A lysine on one of the target's helices stands out at this site, within reach of two of the binder's loops. The target is an HxlR family transcriptional regulator from Negativicutes, and the binder is a nanobody. Every structure and binding effect here comes from computation, not experiment.

Target sequence: MIHFDGKTYDCPFDCFLAVLKGKWRTDLLLALSAHPCHFRELQRTLPGISAKVLTENLRILERNHLMERREQDVPSGMVEYRLSPEGKQLVQVMEQINQWVERCLG

Starting nanobody: QVQLQESGGGLVQPGGSLRLSCIASGRTSSIFSMGWFRQVPGKERTFVSGINWGLGVTYYVNSVKGRFTISRDRAKNTVYLQMNSLKPEDTAVYYCAAYLIDETDPYWGQGTQVTVSS

Co-folded model of the target and the binder:
Amino acid sequence: MIHFDGKTYDCPFDCFLAVLKGKWRTDLLLALSAHPCHFRELQRTLPGISAKVLTENLRILERNHLMERREQDVPSGMVEYRLSPEGKQLVQVMEQINQWVERCLG
Amino acid sequence: QVQLQESGGGLVQPGGSLRLSCIASGRTSSIFSMGWFRQVPGKERTFVSGINWGLGVTYYVNSVKGRFTISRDRAKNTVYLQMNSLKPEDTAVYYCAAYLIDETDPYWGQGTQVTVSS
């Protein structure tokens, strides 16, 4: 039994698809994969995302241990968002899938 | 546990070009991403460009888009920053950063000075 964001999955791959489901989740993970970001940087990287939707996606990632918030002494007191080790591992899995797609379907 | 060594800085006229390099050593198999930050005296270090090590996804701060290009050579554990159309406001110490897959905080190099002056 596998749990993600309040839902239960029998199949690990169905859970993986649910983690990446949505217009913004994959792009958000990729934006964080280059460097830790502030909220405004993420909005610029994800054109058209509303603050509400970005906040919701960040909460999902944090609640499921894929991302960490940092509130230490940053300029302007803004929160910094960083991939956790688990989130980075997820991005590495996405990398392998991307390579397969390019090799086999590209 | 990763050591970073930058090179390629120098003095250049406006409109000129420089290529920065950063070689990683130590636990390089754990590198998740690398990038460049810059710092002007009296100010905070700010992000310039980054690259995801496996996917090659790149990101640039708006002020350098179209002028700077980040790339990596995974076999040499090296990240590059090609800086074209340099402006006086690009003058700063440029620092290489590496983020490891099992750690949240980055490792930093010692910095390389870039000076753009007429």

Numbering runs sequentially along each chain, not by an antibody scheme. Each variant is compared with the template, the best design so far. Edited residues are the binder's, and the residues they touch are the target's.

## Position 55

Does isoleucine in place of Leu55, a CDR2 residue resting on the target's Glu95 and Asn98, improve affinity? No, predicted affinity is about equal, and the template stays. Ile55 keeps only Glu95, which gains a hydrogen bond from binder Asn52 and loses a salt bridge to binder Arg74. These changes may cancel.

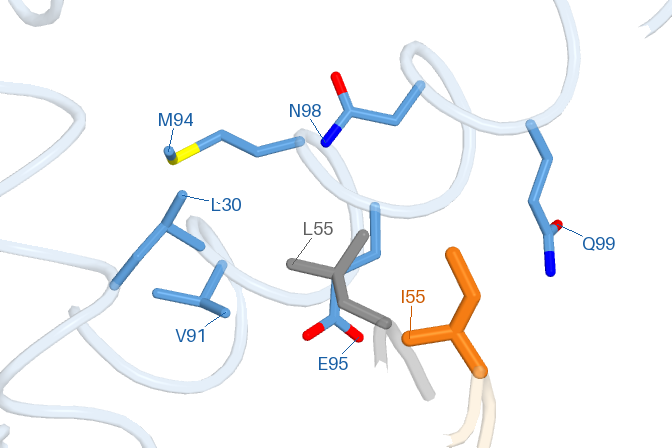
Isoleucine replaces Leu55 near Glu95 and Asn98, with the old side chain gray, the new one orange and target residues blue. The close-ups each come from a single predicted structure, whose polar contacts are dashed; the text follows the consensus of the predictions, so the two can differ.

## Position 54

CDR2's Gly54 grazes the target's Glu95 and Gln99. Which way does isoleucine in its place shift affinity? Neither way, by prediction. Ile54 lies against Glu95, but the Arg74 salt bridge disappears, perhaps offsetting the added packing.

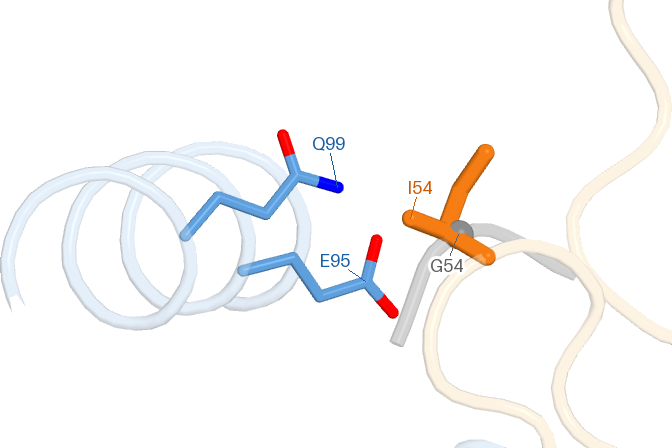
Isoleucine replaces Gly54 near Glu95 and Gln99.

## Position 32

Phe32 in CDR1 nestles among the target's Ser33, Leu83, Lys88 and Val91. Would methionine in its place be preferred? No, neither is expected to bind better. Met32 holds only Ser33 and Lys88, yet a flexible nonpolar chain seems an adequate substitute.

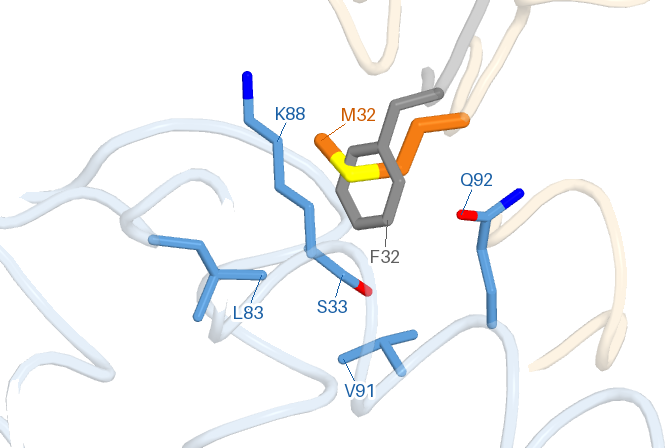
Methionine replaces Phe32 among Ser33, Leu83, Lys88 and Val91.

## A hydroxyl at 32

What does tyrosine in place of Phe32, in that same pocket, do to the strength of the complex? It weakens the modelled complex, and no reliable pose emerges. The hydroxyl may be hard to accommodate near the target's nonpolar Leu83 and Val91.

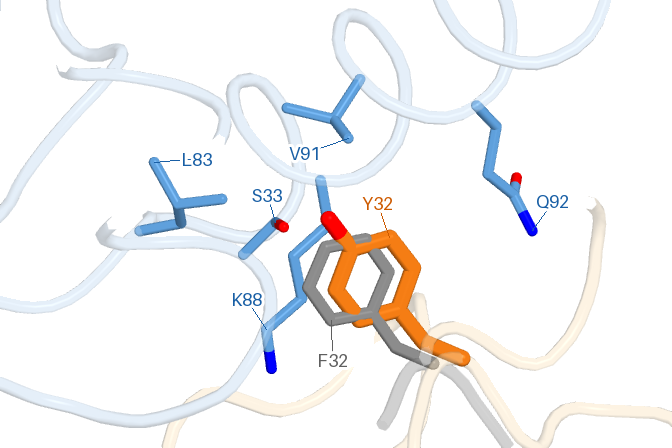
Tyrosine replaces Phe32 near Leu83, Lys88 and Val91.

## Position 106

How does valine in place of Pro106, a CDR3 residue just brushing the target's Arg82, affect binding? Predicted binding is essentially unchanged. Valine is equally distant from Arg82, so it probably has little to contribute.

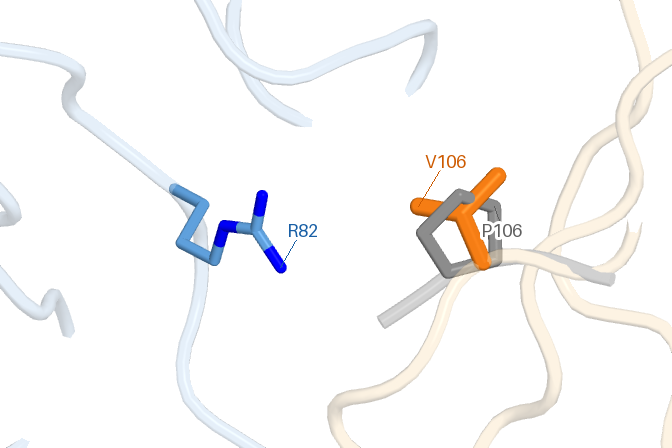
Valine replaces Pro106 near Arg82.

## Position 59

Tyr59 in CDR2 covers the target's Ala34, His35 and Thr45. Does proline in its place give better affinity? Yes, predicted affinity improves, and this variant becomes the template. Pro59 keeps Ala34 and His35, while binder Thr104 settles against target Glu68 and the Arg74 salt bridge goes. A compact ring may let the nanobody seat more comfortably.

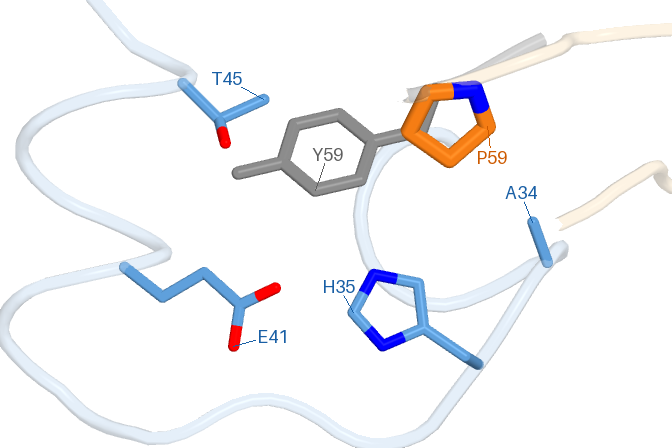
Proline replaces Tyr59 near Ala34, His35 and Thr45.

## Position 99

Where does affinity move with methionine in place of Tyr99, which leans from CDR3 onto the target's Pro36? Downward, the prediction says. Met99 still reaches Pro36, but binder Thr104 loses its backbone hydrogen bond to target Arg82. In this setting the aromatic ring may support the loop better.

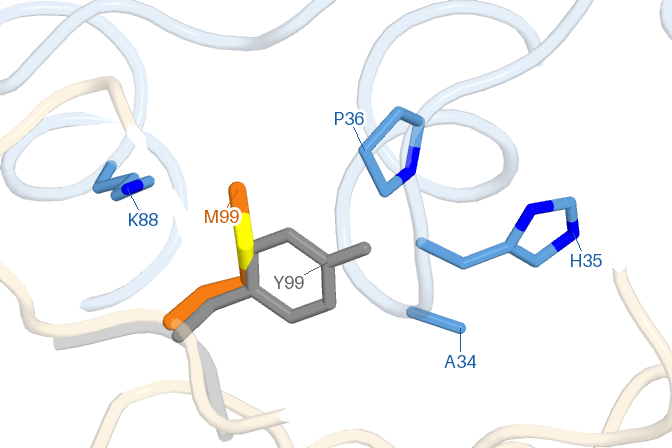
Methionine replaces Tyr99 near His35 and Pro36.

## Position 100

Leu100 in CDR3 makes a backbone hydrogen bond to the target's Lys88. Would phenylalanine in its place be preferred? Yes, it is predicted to bind better, and it joins Pro59 in the template. The Lys88 bond persists, the Thr104 bond to Arg82 drops out, and nothing new forms. The contacts do not explain the gain, though the ring might steady CDR3.

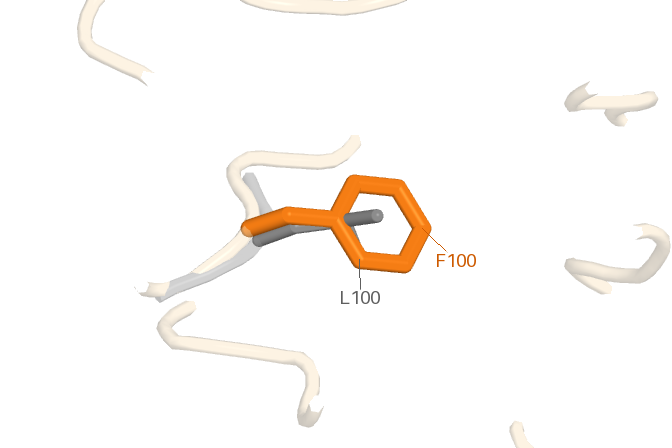
Phenylalanine replaces Leu100, with no target residue close enough to draw.

## Position 57

What happens to the complex with alanine in place of Val57, a CDR2 residue that scarcely meets the target's Ala34? It is predicted to weaken greatly. Ala57 is just as marginal a contact, so the interface offers no explanation. Valine may help hold the loop's shape.

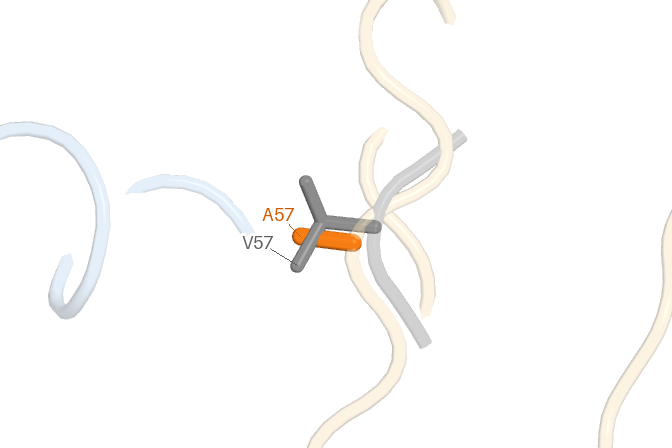
Alanine replaces Val57, with no target residue close enough to draw.

## A charge at 54

Gly54 now skims only the target's Glu95. What does arginine in its place do to binding? It severely impairs predicted binding. Arg54 hovers near Gln92, Glu95 and Gln96 without forming a salt bridge. Since isoleucine was tolerated earlier, length or unpaired charge is a likelier cause than the loss of glycine.

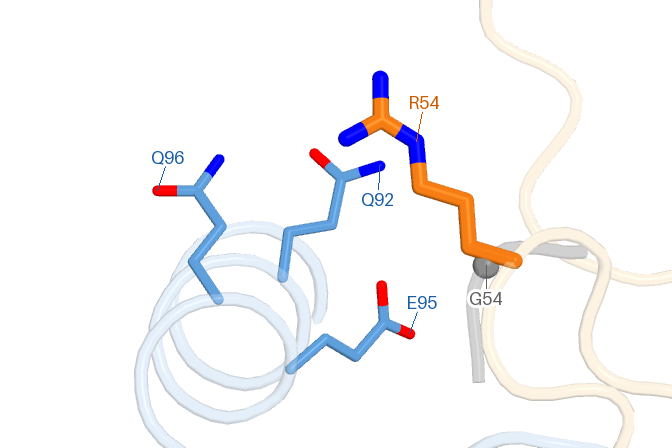
Arginine replaces Gly54 near Gln92, Glu95 and Gln96.

## A branched chain at 32

Does leucine in place of Phe32, still lodged among the target's Ser33, Leu83, Lys88 and Val91, raise affinity? No, predicted affinity is far poorer, with no dependable pose. Being nonpolar seems insufficient: branched leucine may fit less well than a flat ring or pliable methionine.

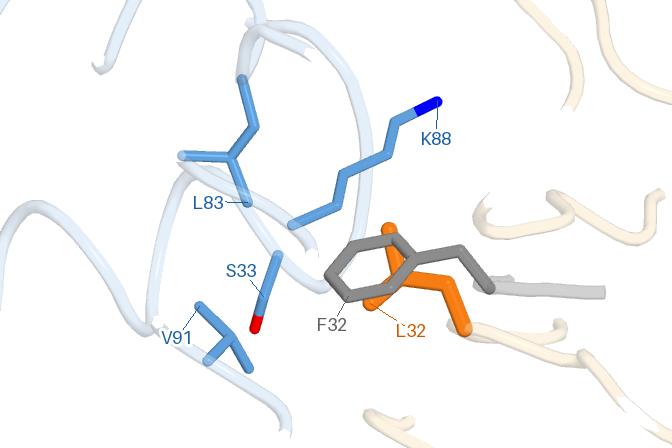
Leucine replaces Phe32 among Ser33, Leu83, Lys88 and Val91.

## Positions 33, 58, 59 and 100

Take glycine in place of binder Ser33, alanine in place of Thr58, tyrosine in place of Pro59 and leucine in place of Phe100. The serine hydrogen-bonds to target Ala34's backbone, Thr58 has no lasting contact, Pro59 touches Ala34 and His35, and Phe100 bonds to Lys88. Which way does affinity go? Steeply down in the prediction, and the pose is uncertain. Two earlier gains are undone, which probably contributes, but no edit is isolated.

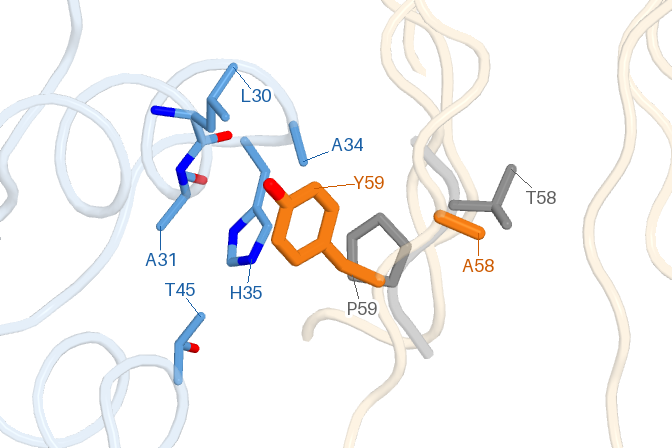
Tyrosine replaces Pro59 and alanine replaces Thr58 near Ala34, His35 and Thr45.

## Position 102

Would asparagine in place of Asp102, at the fringe of the target's Pro85, be preferred in CDR3? No, the template is expected to bind better. Asn102 only skirts Pro85 and Gln89, and binder Ile101 lets go of Gln89, which may matter more than the lost charge.

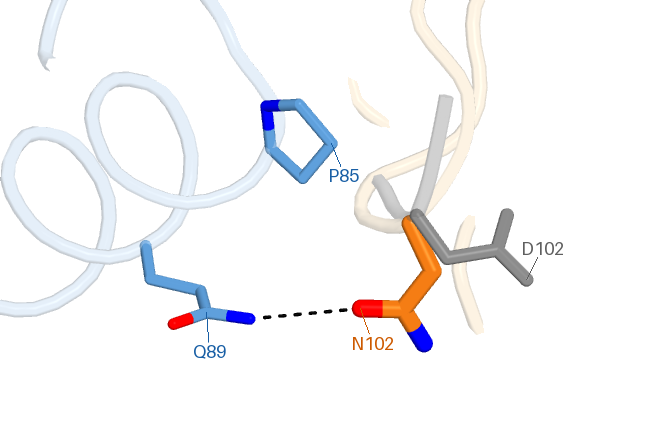
Asparagine replaces Asp102 near Pro85 and Gln89.

## Positions 32, 54, 100 and 102

Now combine tyrosine in place of Phe32, phenylalanine in place of Gly54, glycine in place of Phe100 and asparagine in place of Asp102. The originals fill the Val91 pocket, graze Glu95, bond to Lys88 and brush Pro85, respectively. How does the complex fare? It is predicted to be much weaker and has no trustworthy pose. Tyr32 and Asn102 each hurt alone, and glycine may loosen CDR3, but their shares are unknown.

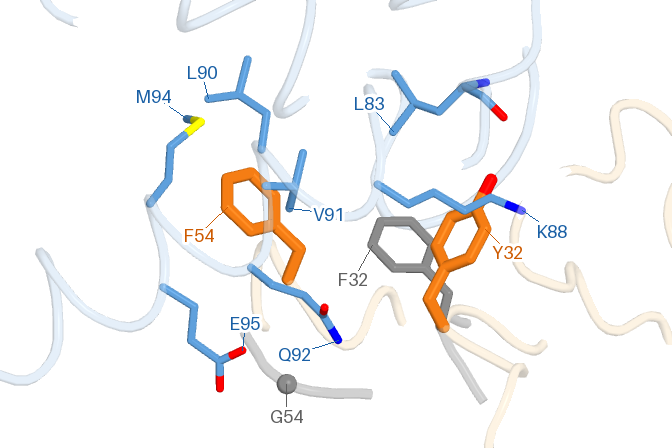
Tyrosine replaces Phe32 and phenylalanine replaces Gly54 near Lys88, Val91 and Glu95, laid onto the template's pose.

## Positions 32, 33, 100 and 101

Consider tyrosine in place of both Phe32 and Phe100, alanine in place of binder Ser33, and valine in place of Ile101. The phenylalanines meet Lys88, the serine bonds to Ala34, and Ile101 spans Lys88, Gln89 and Gln92. What becomes of binding? Computed binding suffers badly. Tyr32 gains a hydrogen bond to target Ser33's backbone but loses Leu83, Ala33 cannot keep serine's bond, and Val101 retains only Gln92. Thinner packing is a plausible cause, though no single edit can be blamed.

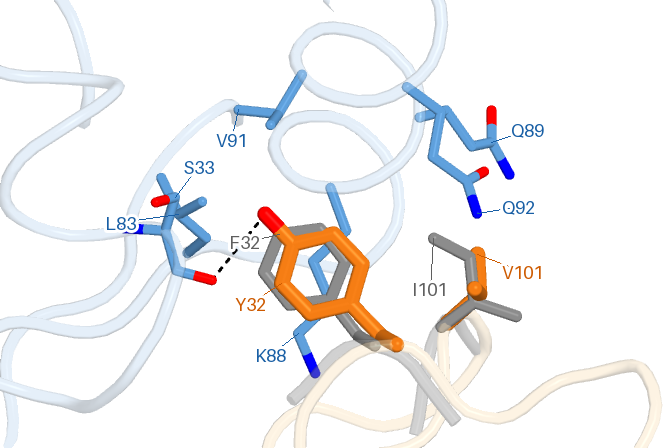
Tyrosine replaces Phe32 and valine replaces Ile101 near Lys88, Gln89, Val91 and Gln92.

## A ring at 102

Does tyrosine in place of Asp102, beside the target's Pro85, improve affinity? No, it is predicted to be about equal. Tyr102 takes up Gln89 as binder Ile101 releases Gln89 and Lys88. The charge thus appears dispensable, and the ring may supply compensating contact that asparagine could not.

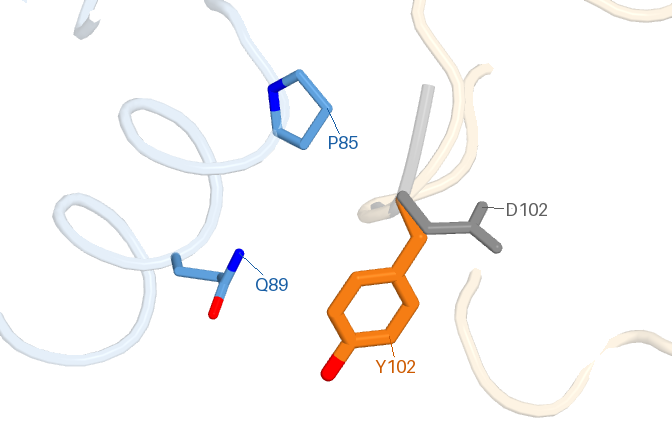
Tyrosine replaces Asp102 near Pro85 and Gln89.

## Positions 33, 55, 59 and 99

Try glycine in place of binder Ser33, asparagine in place of Leu55, histidine in place of Pro59 and methionine in place of Tyr99. The originals touch the target's Ala34, Glu95, Ala34 with His35, and Pro36, respectively. In which direction does affinity move? Upward, by prediction, and all four edits enter the template.

Asn55 and binder Asn52 now hydrogen-bond to Glu95, a natural pairing of amide donors with a carboxylate. Met99 covers His35 and Pro36, His59 keeps Ala34, and Gly33 has no stable contact. Binder Phe32 trades Leu83 for Gln92. Methionine at 99 hurt alone, so context seems to matter, and the credit belongs to the set.

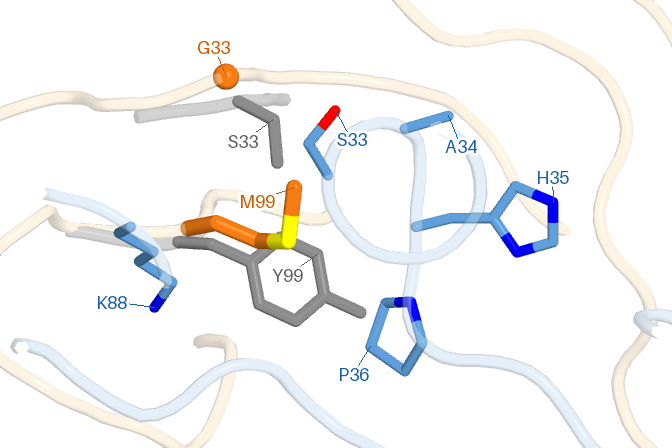
Methionine replaces Tyr99 and glycine replaces binder Ser33 near Ala34, His35 and Pro36.

## Positions 32, 99, 100 and 103

Suppose we put asparagine in place of Phe32, leucine in place of Met99, tryptophan in place of Phe100 and threonine in place of Glu103. Phe32 sits against Lys88 and Val91, Met99 covers His35 and Pro36, and the other two make backbone bonds to Lys88. Would this variant be preferred? No, the template is predicted to bind far better, and the variant finds no convincing pose. A small polar residue at 32 is a suspect, though it is untested alone.

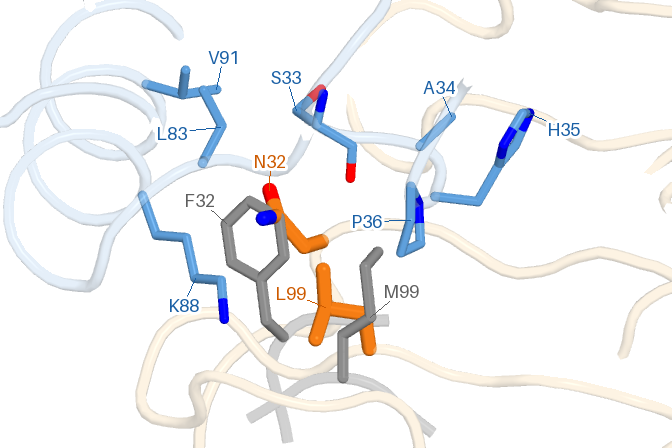
Asparagine replaces Phe32 and leucine replaces Met99 near His35, Pro36, Lys88 and Val91.

## An imidazole at 32

Phe32 contacts the target's Ser33, Lys88, Val91 and Gln92. What does histidine in its place do to the complex? It weakens it sharply in the prediction, leaving the pose unresolved. A smaller, polar ring probably suits Val91 and the hydrocarbon stem of Lys88 poorly.

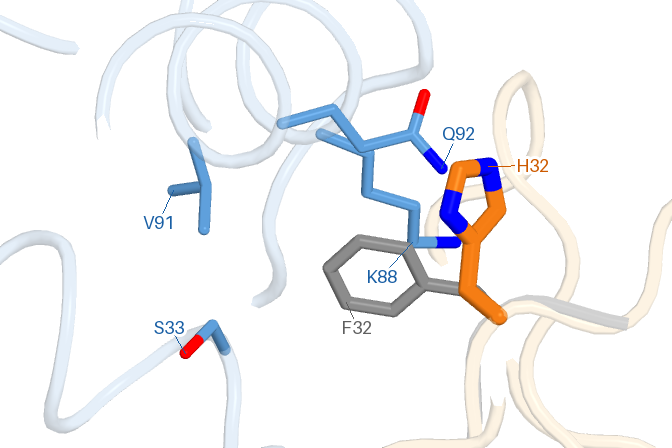
Histidine replaces Phe32 near Ser33, Lys88, Val91 and Gln92, laid onto the template's pose.

## What the target wants

The best design carries Gly33, Asn55, His59, Met99 and Phe100. It is predicted to bind far better than the starting nanobody, with moderate confidence in the modelled interface.

Final nanobody: QVQLQESGGGLVQPGGSLRLSCIASGRTSSIFGMGWFRQVPGKERTFVSGINWGNGVTHYVNSVKGRFTISRDRAKNTVYLQMNSLKPEDTAVYYCAAMFIDETDPYWGQGTQVTVSS

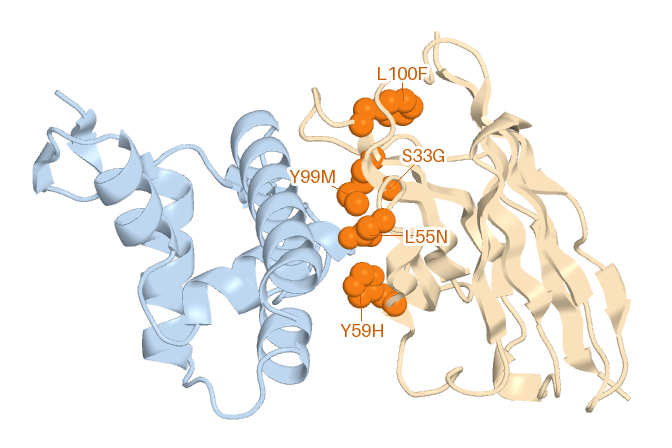
The final complex shows the target in pale blue, the binder in pale orange and side chains that differ from the start as orange spheres.

The predictions favor phenylalanine at binder position 32, against the target's Lys88 and Val91, with methionine the only tolerated replacement tried. In CDR3 they favor phenylalanine at 100, backbone bonds from 100 and 103 to Lys88, and Ile101 lying along the same helix. Thr104 bonds to target Glu68 and Asp105 pairs with target Arg70 and Arg82, although neither binder residue was varied. Asparagines at 52 and 55 serve target Glu95, while His59 and Met99 cover the loop from Ala34 to Pro36, an arrangement supported only in combination with Gly33.

The predictions argue against tyrosine, leucine or histidine at 32, arginine at 54, alanine at 57, asparagine at 102, and methionine at 99 without its accompanying edits.